The target was the chemotaxis protein CheY from Thermodesulfobacteriota.

Target sequence: MTALAKKIRLLLVDDEDGYLEVLSKRLNKRNLNVTAINNGAEAIQALRKNDYDVAVVDLKMEDMDGIEVLKIFKKMDPSLEVIILTGHGSEQAAREGINMGAFDYLTKPCDLKVLLERIEAAMQAKN

Starting minibinder: MNLKKIKSADRNALMRRAYRNYGRIARRLRREGSEEAARLIDELDEATAAVLDALEALPGADQ

Predicted starting complex, target first:
Amino acid sequence: MTALAKKIRLLLVDDEDGYLEVLSKRLNKRNLNVTAINNGAEAIQALRKNDYDVAVVDLKMEDMDGIEVLKIFKKMDPSLEVIILTGHGSEQAAREGINMGAFDYLTKPCDLKVLLERIEAAMQAKN
Amino acid sequence: MNLKKIKSADRNALMRRAYRNYGRIARRLRREGSEEAARLIDELDEATAAVLDALEALPGADQ
């Protein structure tokens, strides 16, 4: 079988290595092309070097605030749709992300099916 | 068999623990650097994914 659908190029940014590694493998098994990066600075460099369709960005990282990453991403590529991942108690900051141009936010841990549905919705919102 | 419903918060805590446990064990195995350690990481990844799939399938009991 080779009914090739173009894989969604997903930039996944989260400084929790276990979460990052397992989630990226689960997503890749669902026919996404995941680039997994564990800090904001390297994520910005990745966007400079490559194109992505959707980014999923952790809100609280040690090196950078996810809102700061979102702002930089949208400045670099306004067409990049960004989904914010947030921990419990950070919903107000996640809403700020929506006001700053994020497509959506989701609460960690997030069911894989729900995350995939929102990634697909973000792809459909790209015009 | 009668599966008891689980609160979202308890399920979420188990999911967070599964991710954290994977990270801790994988880091240790990577420091070993052997081919056997690499195979064990692959097995651990599959086991962790299975646990997460099972937890996501549990019926919710919130409210």
């Amino acid at each position: 079988m080779t009914a090739l659908a173009k894989k969604i190029r997903l930039l996944l940014v989260d400084d929790e290595d276990g979460y990052l590694e397992v989630l990226s493998k689960r997503l890749n098994k669902r026919n996404l092309n995941v680039t997994a990066i564990n800090n904001g600075a390297e994520a910005i460099q990745a966007l400079r070097k490559n194109d992505y369709d959707v980014a999923v960005v952790d809100l609280k990282m040690e090196d950078m605030d996810g809102i700061e990453v979102l702002k930089i991403f949208k400045k670099m590529d306004p067409s990049l749709e960004v989904i914010i991942l947030t921990g419990h108690g950070s919903e107000q900051a996640a809403r700020e992300g929506i006001n700053m141009g994020a497509f959506d936010y989701l609460t960690k841990p997030c069911d894989l099916k729900v995350l995939l549905e929102r990634i697909e919705a973000a792809m459909q919102a790209k015009n | 068999m009668n599966l008891k419903k689980i609160k979202s918060a308890d399920r979420n805590a188990l999911m967070r623990r599964a991710y954290r446990n994977y990270g801790r064990i994988a880091r240790r195995l990577r420091r070993e650097g052997s081919e056997e350690a690499a195979r064990l990481i692959d097995e651990l990844d599959e086991a962790t994914a299975a646990v997460l799939d099972a937890l996501e399938a549990l019926p919710g009991a919130d409210q």

All structures and outcomes described here were predicted by computation, and none was measured in an experiment.

## Mutant 1: M15I+A49E

Binding under M15I+A49E was predicted to improve on the starting design, and this mutant became the current lead. On binder helix 2, A49 had rested against target R26. Glutamate kept that contact and also reached target K29, packing against it and forming a salt bridge. On helix 1, I15 lay against target P109 as methionine had. The new charge pair was a plausible source of the gain, although the swaps were not tested separately.

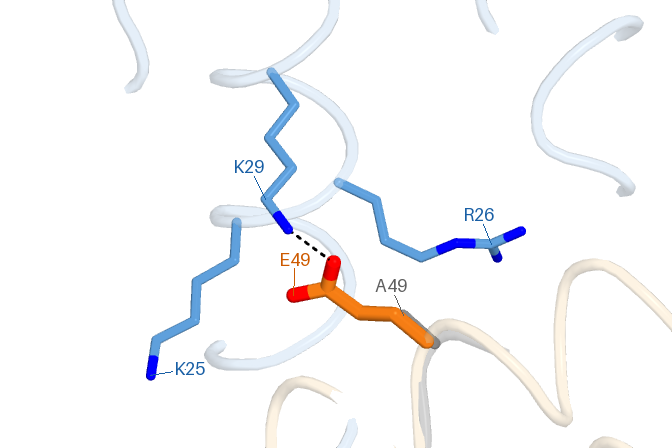
A49E beside target K25, R26 and K29, with the old side chain gray, the new one orange and target residues blue. Here and below, any dashes link polar atoms that lie close in one sampled model; the discussion ignores those that don't recur across predictions.

## Mutant 2: R30E+L52E

With R30E+L52E, the binder was expected to grip the target far more loosely than the current lead did. Binder R30 on helix 1 had paired with target E21, and L52 on helix 2 had leaned on target R26. The mutant could not be placed reliably, so its contacts were unknown. Repulsion from E21, the loss of leucine's nonpolar surface, or both may have been responsible.

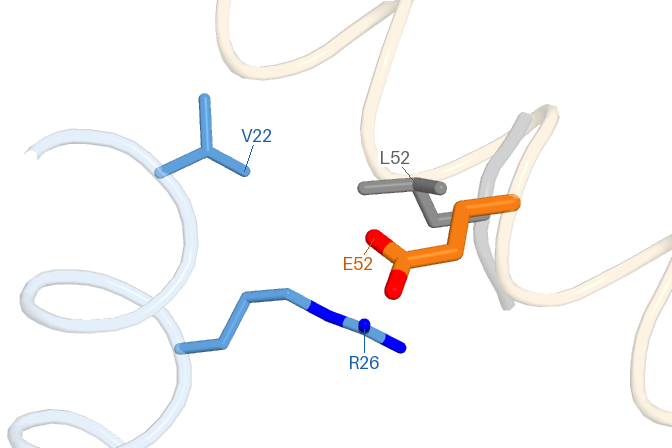
L52E overlaid on the earlier design's pose, near target V22 and R26.

## Mutant 3: D45F

For predicted binding, D45F was beneficial. D45 on binder helix 2 had contacted only target K25, with which it formed a salt bridge. Phenylalanine gave up that bridge but spread across target V22, K25, R26 and K29, while binder E49 lost its packing against R26. Lysine and arginine carry their charges on hydrocarbon stems, and together with the valine these probably offered the ring a nonpolar bed. The swap joined the current lead.

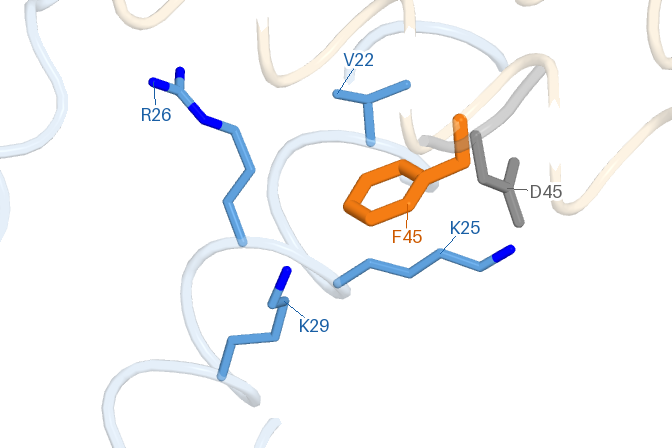
D45F among target V22, K25, R26 and K29.

## Mutant 4: R16N

R16N was predicted to leave the binder far less able to bind. R16 on binder helix 1 had lain against P109 in a target loop, and with asparagine no dependable complex emerged. Because this swap stood alone, the loss could be assigned to it. The shorter, neutral side chain may have been unable to cover the proline ring.

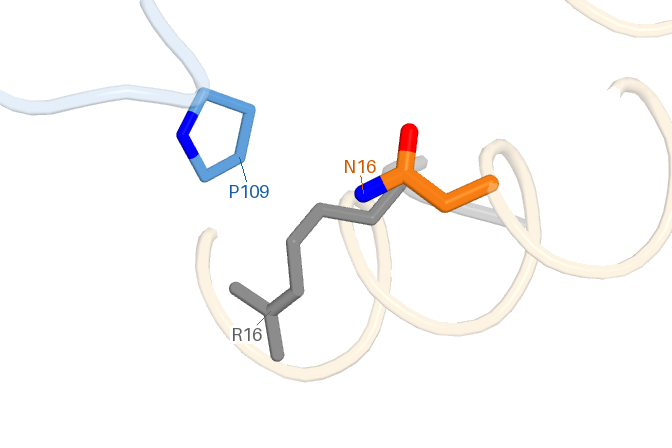
R16N superimposed on the earlier design's pose, beside target P109.

## Mutant 5: N12D+A18L

Following N12D+A18L, the target was expected to be bound far worse than by the current lead. On binder helix 1, N12 had touched target P109, whereas A18 had no lasting partner. The mutant's position was uncertain. Aspartate may have brought an unwelcome negative charge near target D111, but an effect of the bulkier leucine could not be excluded.

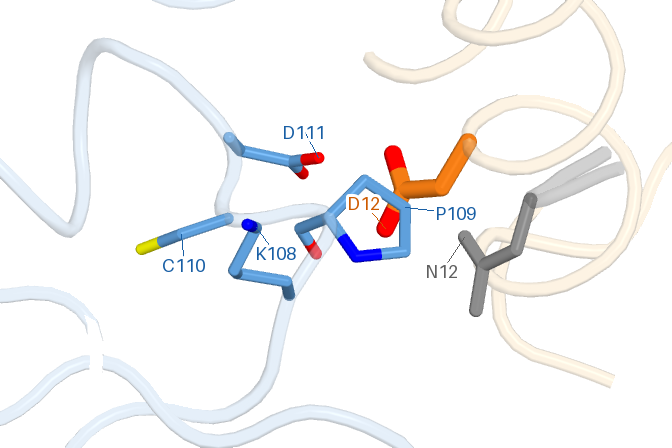
N12D laid onto the earlier design's pose, with target K108, P109, C110 and D111.

## Mutant 6: I15L+E49Q

The modelled interaction of I15L+E49Q lost much strength against the current lead. There, binder I15 had met target P109, and binder E49 had formed salt bridges with target K29 and R30. No clear binding mode was found for the mutant. Glutamine lacked the charge for those bridges and leucine branched differently from isoleucine, so either swap might have contributed.

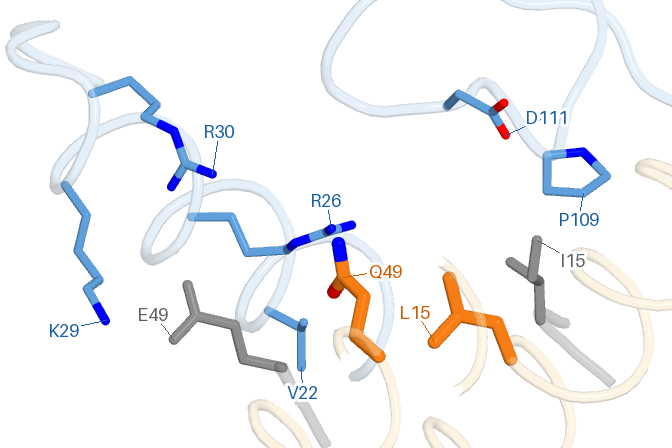
E49Q and I15L overlaid on the earlier design's pose, with target V22, R26, K29, R30, P109 and D111.

## Mutant 7: Y19L+L52W

Predicted binding under Y19L+L52W was severely impaired. Binder Y19 on helix 1 had nestled against the target's own Y19 and V22 and hydrogen-bonded to target R26, which binder L52 also touched. The new contacts could not be established. Leucine lacked both ring and hydroxyl, while tryptophan may have crowded R26.

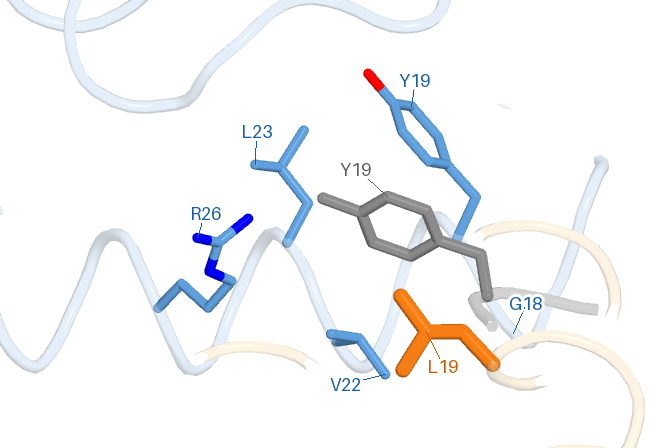
Binder Y19L set on the earlier design's pose, with target G18, Y19, V22, L23 and R26.

## Mutant 8: D42Y+F45D

Once D42Y+F45D was made, the computed grip was far looser than the current lead's. Binder D45 regained its salt bridge to target K25, and binder E49 again lay against target R26, but the ring's broad coverage was gone. Also on helix 2, D42 had grazed K25, and tyrosine found no steady partner. The result fitted the view that nonpolar packing at position 45 outweighed a charge pair, though D42Y may have added to the loss.

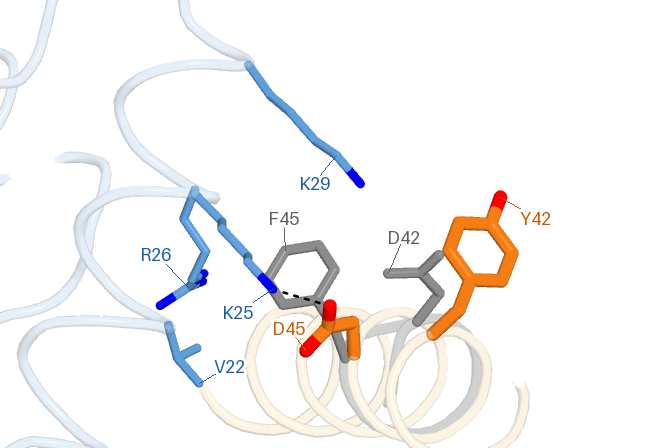
F45D and D42Y with target V22, K25, R26 and K29.

## Mutant 9: R30K+L58I

As far as predicted binding went, R30K+L58I was about neutral and was not carried forward. Binder K30 kept the salt bridge to target E21 without arginine's close approach to the like-charged target K25. Binder position 58, in a loop, made no sustained contact before or after. Lysine appeared to be an adequate substitute.

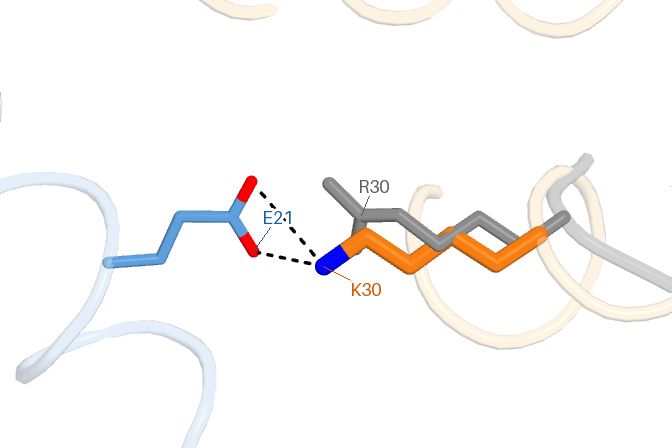
Binder R30K beside target E21.

## Mutant 10: R11E+R20P

R11E+R20P was expected to leave the binder much less able to engage the target. Binder R11 had formed a salt bridge with target D111, while binder R20 had no regular target contact. No trustworthy arrangement was obtained for the mutant. Charge reversal could have repelled D111, and proline, lacking a backbone hydrogen-bond donor, could have distorted helix 1, where both swaps lay.

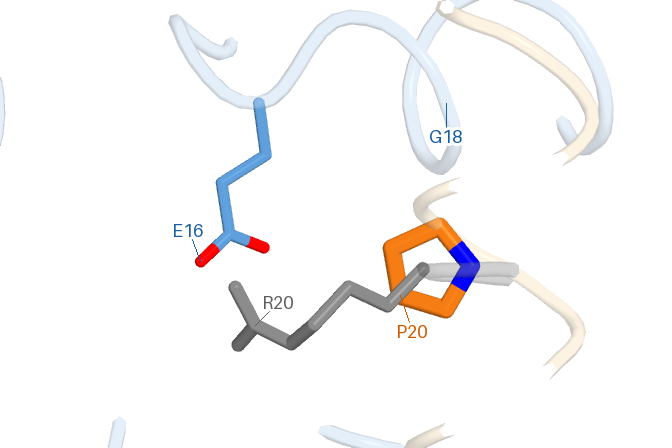
R20P superimposed on the earlier design's pose, with target E16 and G18.

## Mutant 11: E46A+E49D

After E46A+E49D, the target was predicted to be bound about as well as by the current lead, which was retained. On binder helix 2, alanine removed the salt bridge from E46 to target K29. D49 lost glutamate's packing against K29 and its bridge to target R30, but paired with both target R26 and K29. One acid between these two positions seemed sufficient.

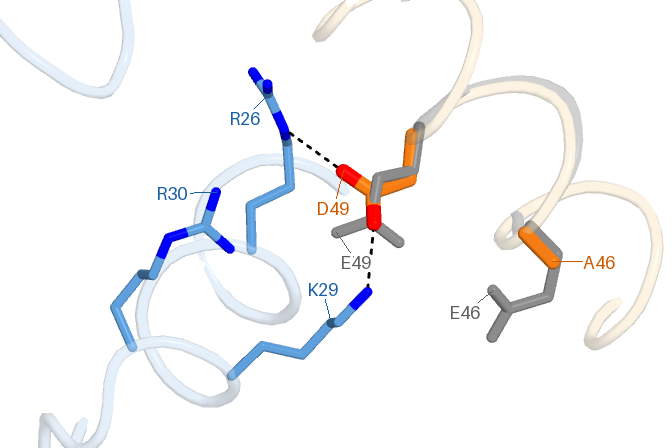
E49D and E46A with target R26, K29 and R30.

## Mutant 12: Y19S+D62Y

The computed interaction of Y19S+D62Y was far weaker than the current lead's. Its geometry remained unresolved, but serine was probably too small to cover target Y19 and V22 or reach target R26 as tyrosine had. Binder D62, in a loop, had made no stable contact, leaving Y19S the likelier, though unproven, cause.

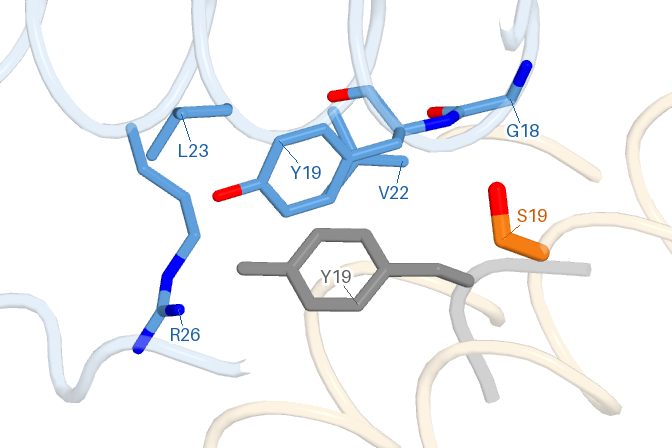
Binder Y19S overlaid on the earlier design's pose, with target G18, Y19, V22, L23 and R26.

## Mutant 13: N12Q+F45V

Binding under N12Q+F45V was predicted to be greatly impaired, and the mutant had no convincing placement. Valine, though nonpolar, probably could not span target V22, K25, R26 and K29 as binder F45 had. The extra methylene at binder position 12 might also have spoiled the fit against target P109.

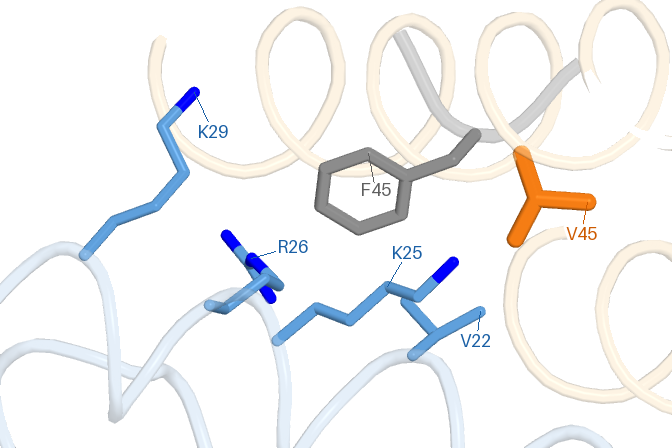
F45V laid onto the earlier design's pose, among target V22, K25, R26 and K29.

## Mutant 14: Y19L+Y22N

With Y19L+Y22N, the binder was expected to hold the target much more loosely than the current lead did. Both helix 1 tyrosines had covered target V22, with binder Y19 hydrogen-bonding to target R26 and binder Y22 to target E21. No new contacts could be assigned, but removing two rings presumably stripped away both packing and polar anchoring.

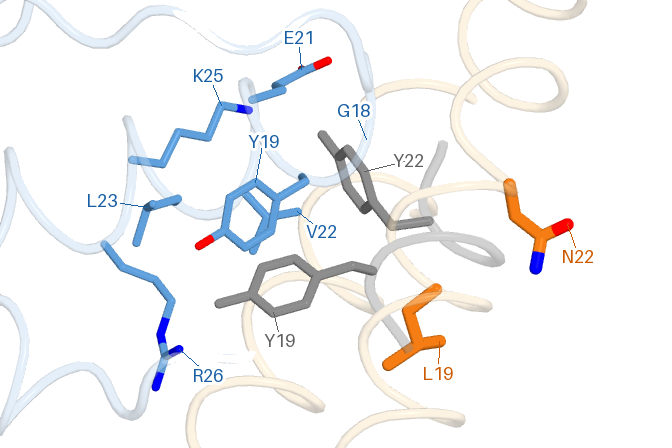
Binder Y19L and Y22N set on the earlier design's pose, with target G18, Y19, E21, V22, L23, K25 and R26.

## Mutant 15: Y19H+E56K

For modelled binding, Y19H+E56K was strongly detrimental and gave no well-defined complex. E56 on binder helix 2 had paired with target R26 and hydrogen-bonded to the backbone of target L112, despite lying against the acidic target D111. Lysine might have suited D111 but would be expected to repel R26. Histidine may also have lacked tyrosine's reach toward that arginine.

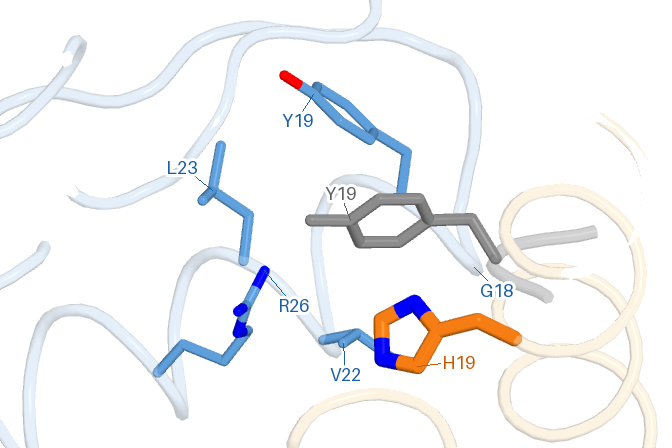
Binder Y19H superimposed on the earlier design's pose, with target G18, Y19, V22, L23 and R26.

## Mutant 16: A26S

A26S was predicted to leave the binder about as able to bind as before, and was not kept. A26 on binder helix 1 had no persistent contact, and serine only brushed target E21. Elsewhere, binder R30 no longer approached target K25, and binder E46 lost its bridge to target K29. These changes may have been minor or offsetting.

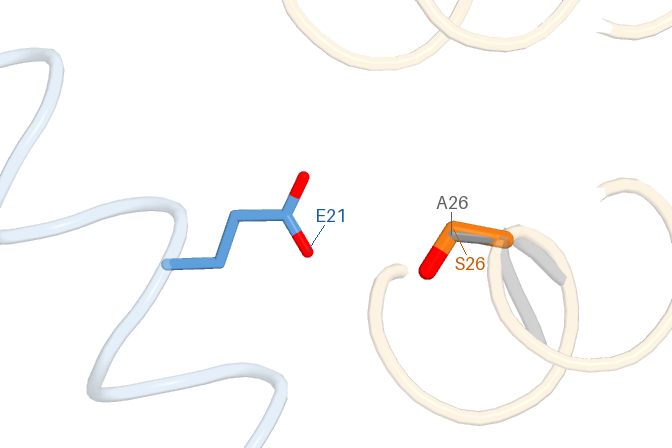
A26S beside target E21.

## Mutant 17: R30K+G60L

Following R30K+G60L, the target was expected to be bound better than by the current lead, and both swaps were kept. Binder K30 again paired with target E21 while avoiding target K25. Neither glycine nor leucine at binder loop position 60 made steady contact. Since the same lysine contacts had brought no gain alongside L58I, the contacts did not explain this improvement.

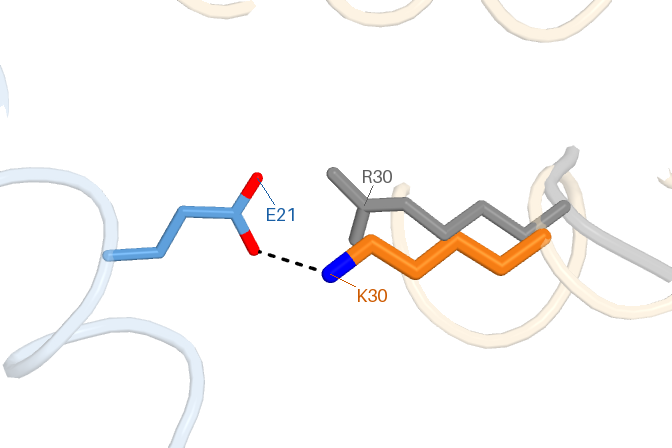
Binder R30K next to target E21.

## What the predictions favored

The best design overall was mutant 17, which carried M15I+R30K+D45F+A49E+G60L and was predicted to bind far better than the start.

Final sequence: MNLKKIKSADRNALIRRAYRNYGRIARRLKREGSEEAARLIDELFEATEAVLDALEALPLADQ

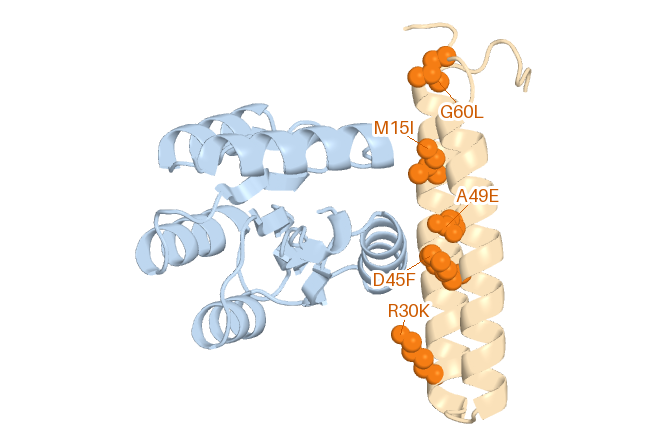
The final complex, with the target pale blue, the binder pale orange and side chains differing from the start as orange spheres.

The predictions favored aromatic packing around target V22, bordered by complementary charges. The clearest gain came from phenylalanine at binder position 45, lying across V22 and the basic target residues K25, R26 and K29. Binder Y19 and Y22 added rings and hydrogen bonds. Every mutant that replaced either tyrosine fared far worse, although each carried two swaps.

At the target loop, binder N12, I15 and R16 gathered around P109, with the preference for arginine over asparagine at 16 shown by a lone swap. The favored designs placed basic residues at binder positions 11 and 30, opposite target D111 and E21, and acids at 49, 53 and 56, facing target K29 or R26. Binder E46 appeared dispensable when position 49 was aspartate. Binder T48 and L52 supplied further packing, though T48, like D53, was never varied.

The predictions argued against shrinking the binder's interface aromatics or R16. More tentatively, because the swaps came in pairs, they disfavored reversing the charges at 11, 30 or 56, neutralizing 49, replacing N12, putting glutamate or tryptophan at 52, and introducing proline into helix 1.